# Sequence changes in an antibody Fv against a Vibrio HPt domain-containing protein

The target is an HPt domain-containing protein from Vibrio: MLDFNTIKAMVDNDEDVIMVLLATYLEDYGDCVDKITTLVESHDWHELFLFSHSLKGTLKIIGENSVTQRLENIEHAARQNQAPLNEDLEHAKSELAAIQSQIQHYLANENAYE

The starting Fv, with heavy (H:) and light (L:) chains each numbered sequentially, is: VH: EVQLVQSGAEVKKPGASVKVSCKASGYTKYDYRTYWVRQAPGQGLEWIGEINLVFGRLNFNEKFKSRATLTVDTSTSTAYLELSSLRSEDTAVYYCARGFGGAYWGQGTLVTVSS VL: DIQMTQSPSSLSASVGDRVTITCKASQNISKSLAWFQQKPGKAPKGLIRSASILQSGVPSRFSGSGSGTDFTLTISSLQPEDFATYYCQQHSFLDKTFGQGTKVEIK

A model of the two together, with the target as the first chain:
């Protein structure tokens, strides 16, 4: 889950920077649950490694530290050409969907004031 | 409205470098990401790479990774593409683009590489 | 490498026709696909992002659909200003690949 107080502190409460950061995340990773699902089902371990590594790094930049641990496990399994543990996949997909909902809610509330 | 204005046409010899600028003006609320695309005469669009200042990332088409440099001068809102070790097949119109899904494009910069 | 294949490569159509252009990805890209219009001598123009979301100022006669590997751009009633080349581009992978283009010509 994202902590918006942490994100705000990182950017000195610059709301324009927050909006850009969150909107850019949705552009790059708005489909991440579908993409992880597809890459696992197709056994495309190389692309799963690349995607999970990129997504983990991005989430760390915005101060996320829960699903990034699951993504690290997924990344490690994929690097070794192995299917990730179902537990890690289930938790990662659930947490990523929740993060997407947090971001969508935040962006919608800002647009409502304009 | 966002306007992207690129530097003028360039003629270069093989082995040289070219640096194309892309200055944003007008309203640019969301944009610290710049895409670079080129189009050789009579050909389709070819993605070169992008610079994403939001996440501090550079992504390149592998074809260009060793020869392309992407930078941004935030004080002037100007992005730059530098392409080194030019060859005749690098002759193309070079475009910058910004915005989600490539909403805004520069007018293009013709780079001609001739021996 | 993700290959993006457009069909047809070109088509001839009359004003008022319904035009459909397809784009097929070599791998699943979910909904991470954009459509662009380019007229001769001009820069490309963004039409659609995320497979189906119209860019600002784009006429409602344009629509996009699809997910996974198969995508469609539809122009419901072709207008004179719509004669152009259309490109798809995937944003799912780091190498943001374009399709080869579809030229829409006047019949």
């Amino acid at each position: 889950m994202l902590d918006f107080n942490t994100i705000k502190a990182m950017v000195d409460n610059d709301e324009d920077v927050i909006m850009v950061l969150l909107a850019t995340y949705l552009e790059d990773y708005g489909d991440c649950v579908d993409k992880i699902t597809t890459l696992v089902e197709s056994h495309d371990w190389h692309e799963l490694f690349l995607f999970s590594h990129s997504l983990k790094g991005t989430l760390k930049i915005i101060g996320e530290n829960s699903v990034t641990q699951r993504l690290e496990n997924i990344e490690h399994a994929a690097r070794q050409n192995q299917a990730p543990l179902n537990e890690d996949l289930e938790h990662a997909k659930s947490e990523l969907a929740a993060i997407q909902s947090q971001i969508q809610h935040y962006l919608a509330n800002e647009n409502a004031y304009e | 409205e966002v306007q992207l204005v690129q530097s003028g046409a360039e003629v270069k010899k093989p082995g040289a470098s070219v640096k194309v600028s892309c200055k944003a003006s007008g309203y640019t609320k969301y944009d610290y990401r710049t895409y670079w695309v080129r189009q050789a005469p009579g050909q389709g669009l070819e993605w070169i790479g992008e610079i994403n200042l939001v996440f501090g990332r550079l992504n390149f088409n592998e074809k260009f990774k060793s020869r392309a440099t992407l930078t941004v001068d935030t004080s002037t809102s100007t992005a730059y593409l530098e392409l080194s070790s030019l060859r005749s097949e690098d002759t193309a119109v070079y475009y910058c683009a910004r915005g989600f899904g490539g909403a805004y494009w520069g007018q293009g910069t013709l780079v001609t590489v001739s021996s | 490498d993700i290959q993006m294949t457009q069909s047809p490569s070109s088509l001839s159509a009359s004003v008022g026709d319904r035009v459909t252009i397809t784009c097929k990805a070599s791998q699943n890209i979910s909904k991470s696909l954009a459509w662009f219009q380019q007229k001769p001598g001009k820069a490309p123009k963004g039409l659609i992002r995320s497979a189906s979301i119209l860019q600002s100022g784009v006429p409602s006669r344009f629509s996009g659909s699809g997910s996974g590997t198969d995508f469609t751009l539809t122009i419901s009633s072709l207008q004179p200003e719509d004669f152009a080349t259309y490109y798809c581009q995937q944003h799912s992978f780091l190498d943001k690949t374009f399709g080869q283009g579809t030229k829409v010509e006047i019949k």

All structures and binding outcomes here are computed predictions, not measurements.

## H:R33H

This candidate places histidine at H:Arg33, a CDR-H1 residue that forms salt bridges with target Glu27 and Asp28. Against the target, the H:R33H form is predicted to perform far worse than the starting design, which remains the parent sequence. No reliable binding pose emerges. Histidine, shorter and mostly uncharged, probably cannot replace arginine beside this acidic pair.

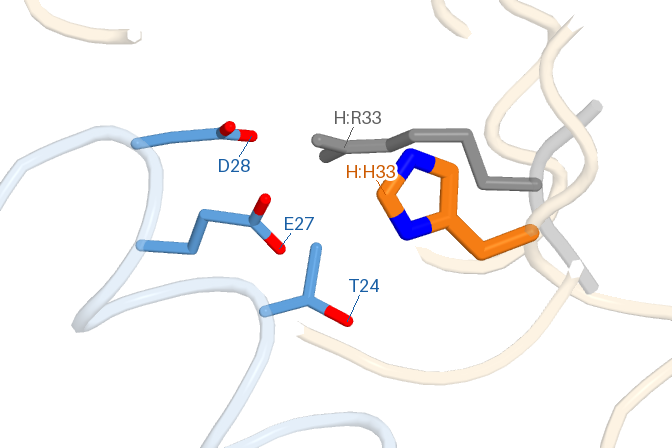
H:R33H with target Thr24, Glu27 and Asp28, showing the old side chain in gray, the new one in orange and target residues in blue. Only one of the repeated predictions is pictured each time, with dashes for its possible hydrogen bonds; a bond that most other predictions lack is treated as absent in the text.

## L:S30Y

In CDR-L1, tyrosine replaces L:Ser30, which rests against target Asp31. The change has a roughly neutral influence on predicted binding and is not retained. Tyrosine keeps the contact and extends to target Asp34 and Lys35, so wider coverage alone appears insufficient.

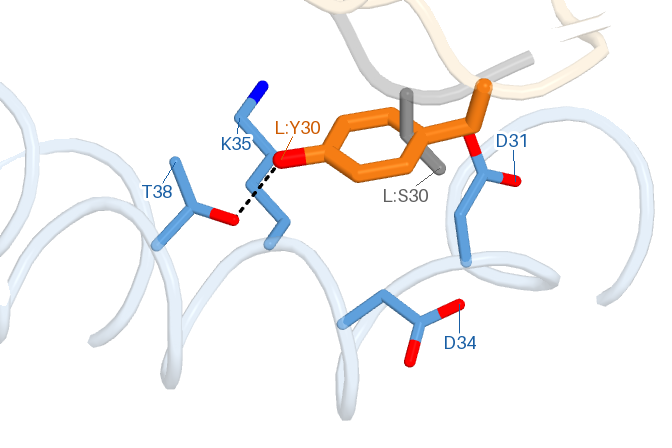
L:S30Y with target Asp31, Asp34, Lys35 and Thr38.

## L:S30F

The same serine beside target Asp31 now becomes phenylalanine. As a variant of the parent sequence, L:S30F is a stronger predicted binder and is carried forward.

The ring lies along target Asp31, Asp34, Lys35 and Thr38, and may fit the nonpolar parts of these helical residues better without tyrosine's hydroxyl. Elsewhere, H:Arg57 meets target Ser54, and L:Ser32 loses its hydrogen bond to target Asp31. Target Glu27 gains a salt bridge with L:Arg49 while losing its bonds to H:Arg33 and the H:Gly101 backbone.

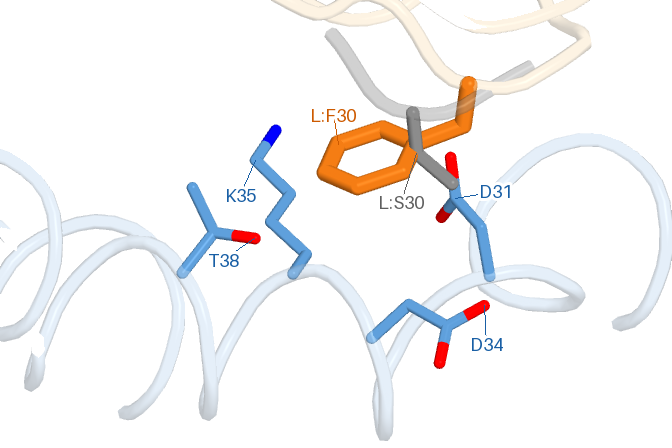
L:S30F with target Asp31, Asp34, Lys35 and Thr38.

## H:F55N

Asparagine replaces H:Phe55 of CDR-H2, whose ring sits among target Leu21, Thr24, Tyr25, Thr58 and Ile61. This form is predicted to perform far worse than the parent sequence and is dropped. Of those partners only Ile61 remains, and H:Tyr30 loses target Asp14, Val17 and Val20, although H:Arg33 recovers its bridge to target Glu27. A small polar amide likely covers this largely hydrophobic patch poorly.

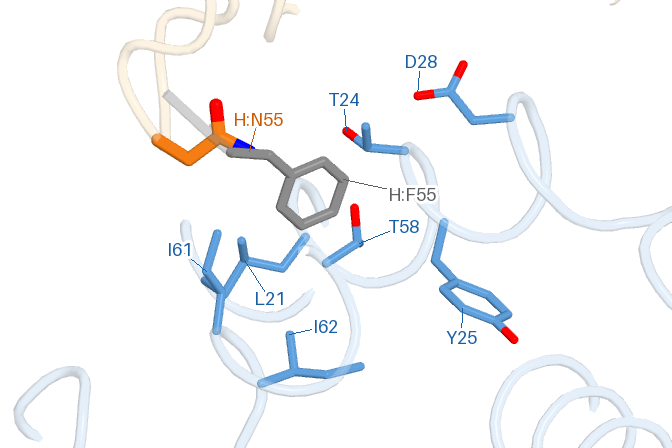
H:F55N with target Leu21, Thr24, Tyr25, Thr58 and Ile61.

## H:F55Y, H:F100I and L:F93Q

Three phenylalanines change together: H:Phe55 on the hydrophobic patch, H:Phe100 (CDR-H3) on target Ala23 and Thr24, and L:Phe93 (CDR-L3) on target Lys35 and Glu47. The combination strongly disfavors predicted binding, and the parent sequence stands.

H:Tyr55 hydrogen-bonds to the backbone of target Leu21 and exchanges target Tyr25 for Ile62. H:Ile100 meets target Ala23 and Glu27, while L:Gln93 only grazes target Glu47. Lost aromatic packing in CDR-L3 or a hydroxyl in the hydrophobic patch could be responsible, but the effects cannot be separated.

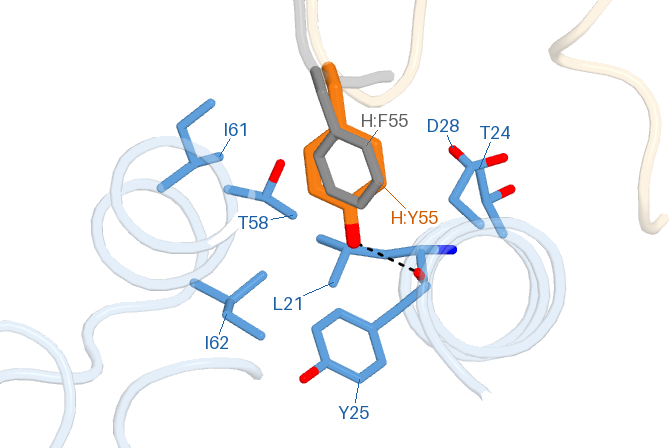
H:F55Y with target Leu21, Thr24, Tyr25, Thr58, Ile61 and Ile62.

## H:F100Y

Here H:Phe100, against target Ala23 and Thr24, becomes tyrosine. The candidate is a weaker predicted binder than the parent sequence and is set aside. Tyrosine contacts target Ala23 and Glu27, and the latter regains its bonds to H:Arg33 and H:Gly101 while losing L:Arg49. These contacts do not readily explain the decline.

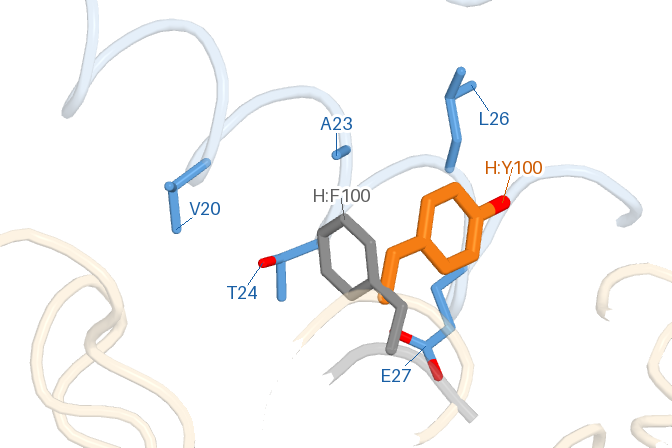
H:F100Y with target Val20, Ala23, Thr24, Leu26 and Glu27.

## L:S32P, L:S50T and L:S92R

Of these three serines, L:Ser32 (CDR-L1) and L:Ser50 (CDR-L2) lightly brush target Asp31 and Glu27, respectively, and L:Ser92 (CDR-L3) hydrogen-bonds through its backbone to target Lys35. Against the target, this form is expected to perform far worse than the parent sequence and is not kept. Its placement on the target is uncertain. Proline may distort CDR-L1, or arginine may repel target Lys35, but neither is tested alone.

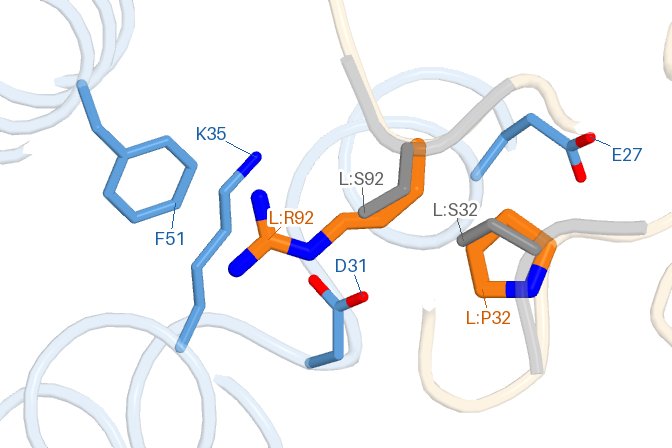
L:S92R and L:S32P laid onto the parent sequence's pose, with target Glu27, Asp31, Lys35 and Phe51.

## L:F30K

Lysine replaces L:Phe30, which spans target Asp31, Asp34, Lys35 and Thr38. The change strongly disfavors computed binding, so phenylalanine stays. The model yields no dependable complex. Despite the nearby aspartates, this site seems to reward ring packing over positive charge, perhaps partly because target Lys35 is also close.

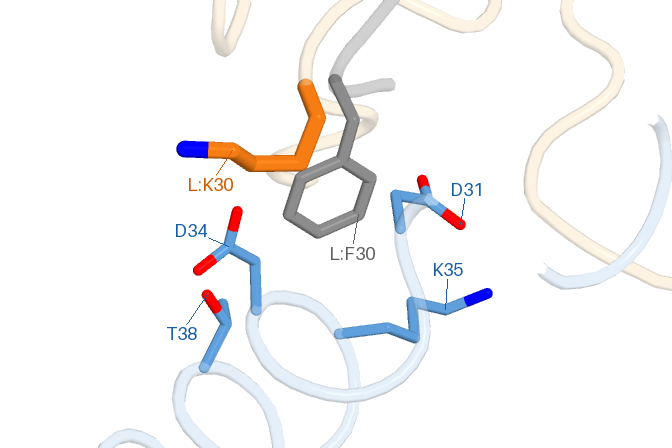
L:F30K with target Asp31, Asp34, Lys35 and Thr38.

## H:Y32W, H:R33Y and L:N28D

This candidate alters H:Tyr32 (CDR-H1) on target Val20, H:Arg33 in its salt bridge with target Asp28, and L:Asn28 (CDR-L1) at the edge of target Thr38. It is a far weaker predicted binder than the parent sequence and is discarded. No pose is certain enough to assign contacts. Removing the arginine's charge is a plausible cause, consistent with H:R33H, although the other changes may contribute.

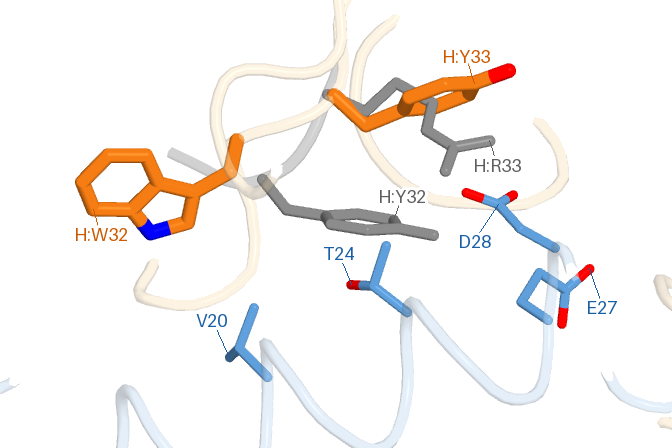
H:Y32W and H:R33Y with target Val20, Thr24, Glu27 and Asp28.

## H:F100L

Leucine replaces H:Phe100 over target Ala23 and Thr24. The H:F100L form is predicted to perform better and becomes the parent sequence.

Leucine contacts target Ala23 and Glu27, and Glu27 again bonds with H:Arg33 and H:Gly101. Meanwhile H:Tyr30 loses target Asp14 and Val17, and H:Val54 loses target Thr24. Because H:F100Y restores the same Glu27 bonds, they cannot alone explain the gain. A smaller aliphatic side chain may sit more easily against the helix; isoleucine, tried only alongside other changes, does not settle the point.

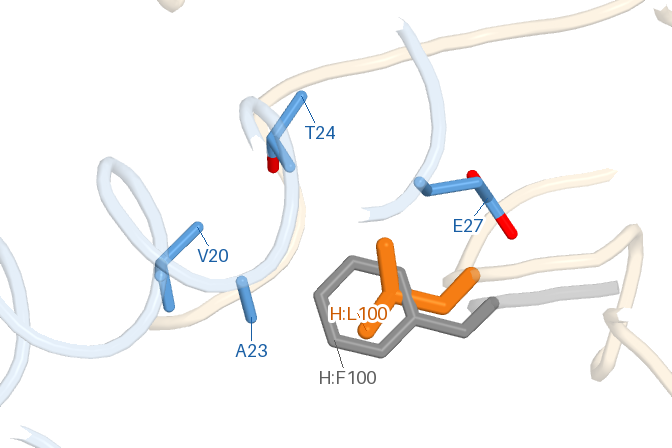
H:F100L with target Val20, Ala23, Thr24 and Glu27.

## H:V54L, H:F55W and L:H91R

Before these changes, H:Val54 (CDR-H2) touches target Leu21, H:Phe55 covers target Leu21, Thr24, Thr58 and Ile61, and L:His91 (CDR-L3) scarcely reaches target Glu27. As a variant of the parent sequence, the candidate is a stronger predicted binder, and all three changes are carried forward.

H:Leu54 reaches both target Leu21 and Thr24. H:Trp55 lies against target Leu21, Thr24, Tyr25 and Thr58 and hydrogen-bonds to Asp28, while L:Arg91 forms a salt bridge with target Glu27. H:Tyr30 and H:Tyr32 also pick up target Val17. Fuller hydrophobic coverage and new partners for the acidic pair probably help, though no single change can be credited.

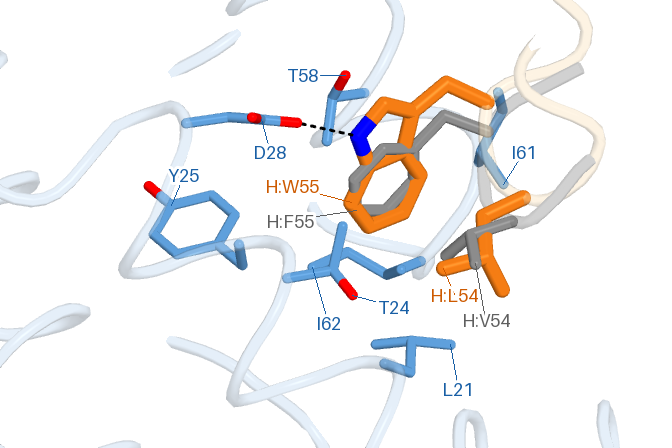
H:F55W and H:V54L with target Leu21, Thr24, Tyr25, Asp28, Thr58 and Ile61.

## H:L54N, L:S92T and L:L94F

These changes affect H:Leu54 on target Leu21 and Thr24, L:Ser92 with its hydrogen bonding to target Lys35, and L:Leu94 (CDR-L3), in marginal contact with target Leu50. Together they strongly disfavor predicted binding and are not adopted.

H:Asn54 retains only target Leu21, and L:Thr92 merely skims target Lys35. L:Phe94 spreads over target Leu50, Phe51 and Ser54, while L:Phe93 shifts from target Glu47 to Tyr29, which loses its hydrogen bond with H:Arg57. The lost hydrogen bonds and CDR-H2 packing may outweigh the added aromatic contact.

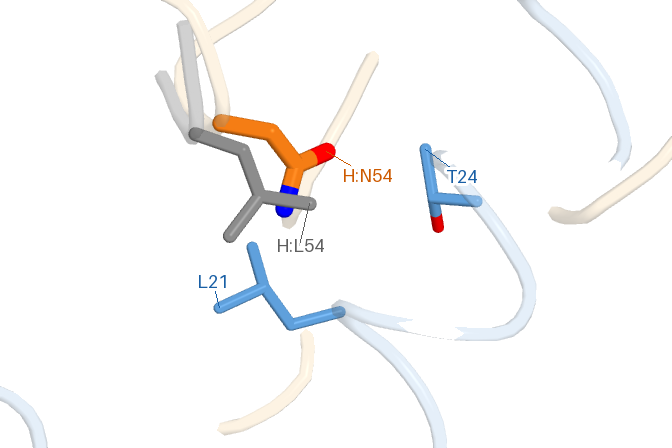
H:L54N with target Leu21 and Thr24.

## L:F30M, L:S32Y and L:F93Y

In the parent sequence, L:Phe30 covers target Asp31, Asp34, Lys35 and Thr38, L:Ser32 hydrogen-bonds to target Asp31, and L:Phe93 rests on target Lys35 and Glu47. Changing all three gives a weaker predicted binder, which is not retained.

L:Met30 lacks the contact with target Thr38, although L:Asn28 now hydrogen-bonds there, and L:Tyr93 loses target Lys35. L:Tyr32 bonds to the backbone of target Asp28 and Asp31. The new polar contacts may not compensate for the packing of the two phenylalanines.

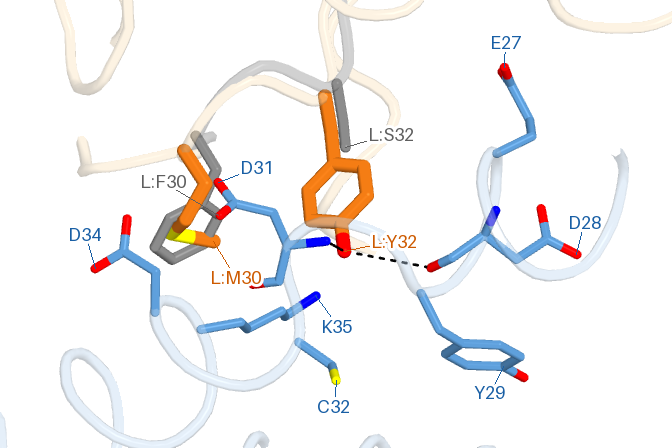
L:F30M and L:S32Y with target Asp28, Asp31, Asp34 and Lys35.

## L:R49L

Leucine replaces the framework residue L:Arg49, now only in glancing contact with target Glu27. This form is predicted to perform worse than the parent sequence, so arginine stays. Leucine makes no persistent target contact, H:Lys29 loses its salt bridge with target Asp14, and H:Tyr30 loses target Val17. Positive charge near Glu27 may help even without close pairing.

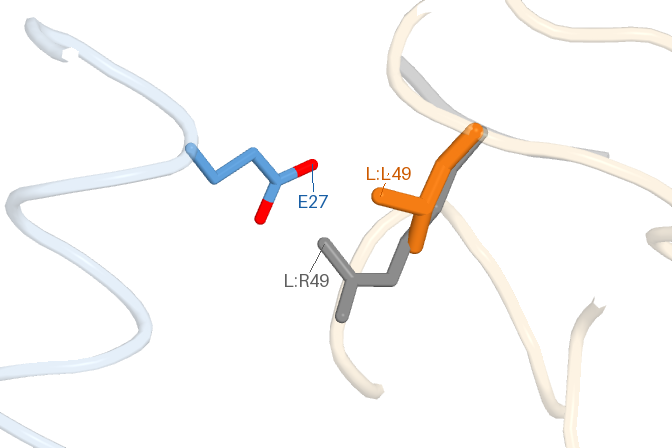
L:R49L with target Glu27.

## H:Y30P

In CDR-H1, proline replaces H:Tyr30, which lies on target Asp16, Val17 and Val20. The change has a roughly neutral influence on predicted binding, and the parent sequence is kept. Proline touches the same residues, although the bridge from H:Lys29 to target Asp14 disappears. A compact nonpolar ring seems sufficient here.

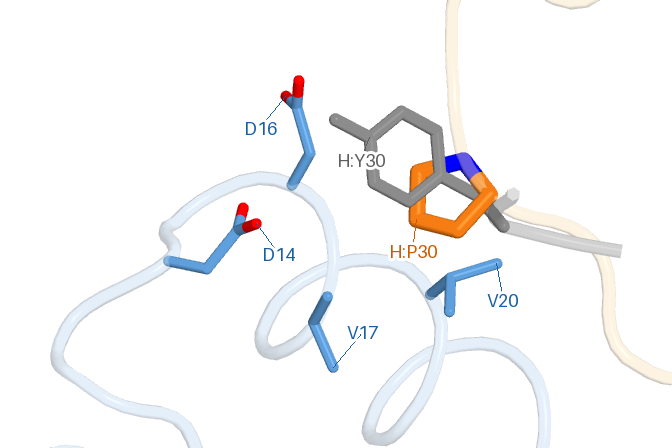
H:Y30P with target Asp14, Asp16, Val17 and Val20.

## The resulting design and the target's preferences

The best design carries H:V54L, H:F55W, H:F100L, L:S30F and L:H91R. It is predicted to bind far better than the starting Fv, with a confidently modelled interface.

Its sequence is: VH: EVQLVQSGAEVKKPGASVKVSCKASGYTKYDYRTYWVRQAPGQGLEWIGEINLLWGRLNFNEKFKSRATLTVDTSTSTAYLELSSLRSEDTAVYYCARGLGGAYWGQGTLVTVSS VL: DIQMTQSPSSLSASVGDRVTITCKASQNIFKSLAWFQQKPGKAPKGLIRSASILQSGVPSRFSGSGSGTDFTLTISSLQPEDFATYYCQQRSFLDKTFGQGTKVEIK

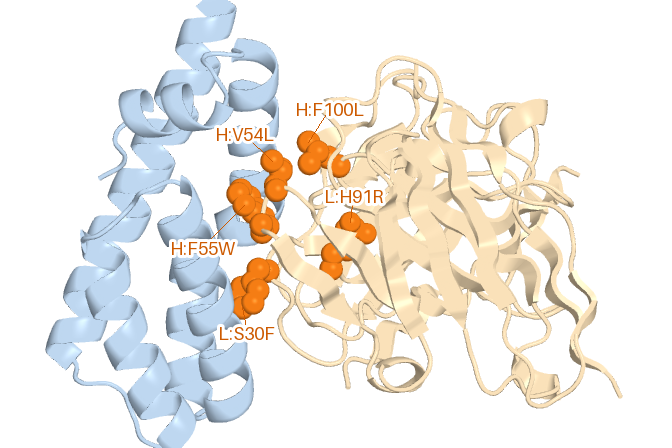
The whole final complex, with the target in pale blue, the binder in pale orange and side chains that differ from the start as orange spheres.

On this mostly helical surface, the predictions favor positive charge facing target Glu27 and Asp28, with hydrophobic packing on either side. H:Arg33 and L:Arg91 supply the salt bridges, with L:Arg49 nearby. On one side, H:Leu54 and H:Trp55, favored as a set with L:Arg91, bring bulky nonpolar groups to the patch around target Leu21 and Thr24, and H:Leu100 suits target Ala23 better than phenylalanine or tyrosine does. On the other, L:Phe30 and L:Phe93 lay rings against target Lys35 and its neighbors. Hydrogen bonds from H:Arg57 to target Tyr29, Ser54 and Thr58, and from the small L:Ser32 and L:Ser92 to target Asp31 and Lys35, support this arrangement.

The predictions tolerate proline at H:30 but disfavor giving up H:Arg33 or L:Arg49, placing a small polar residue at H:55, or putting lysine at L:30. Replacing L:Ser32, L:Ser92 or L:Phe93 also warrants caution, although that evidence comes only from combined changes.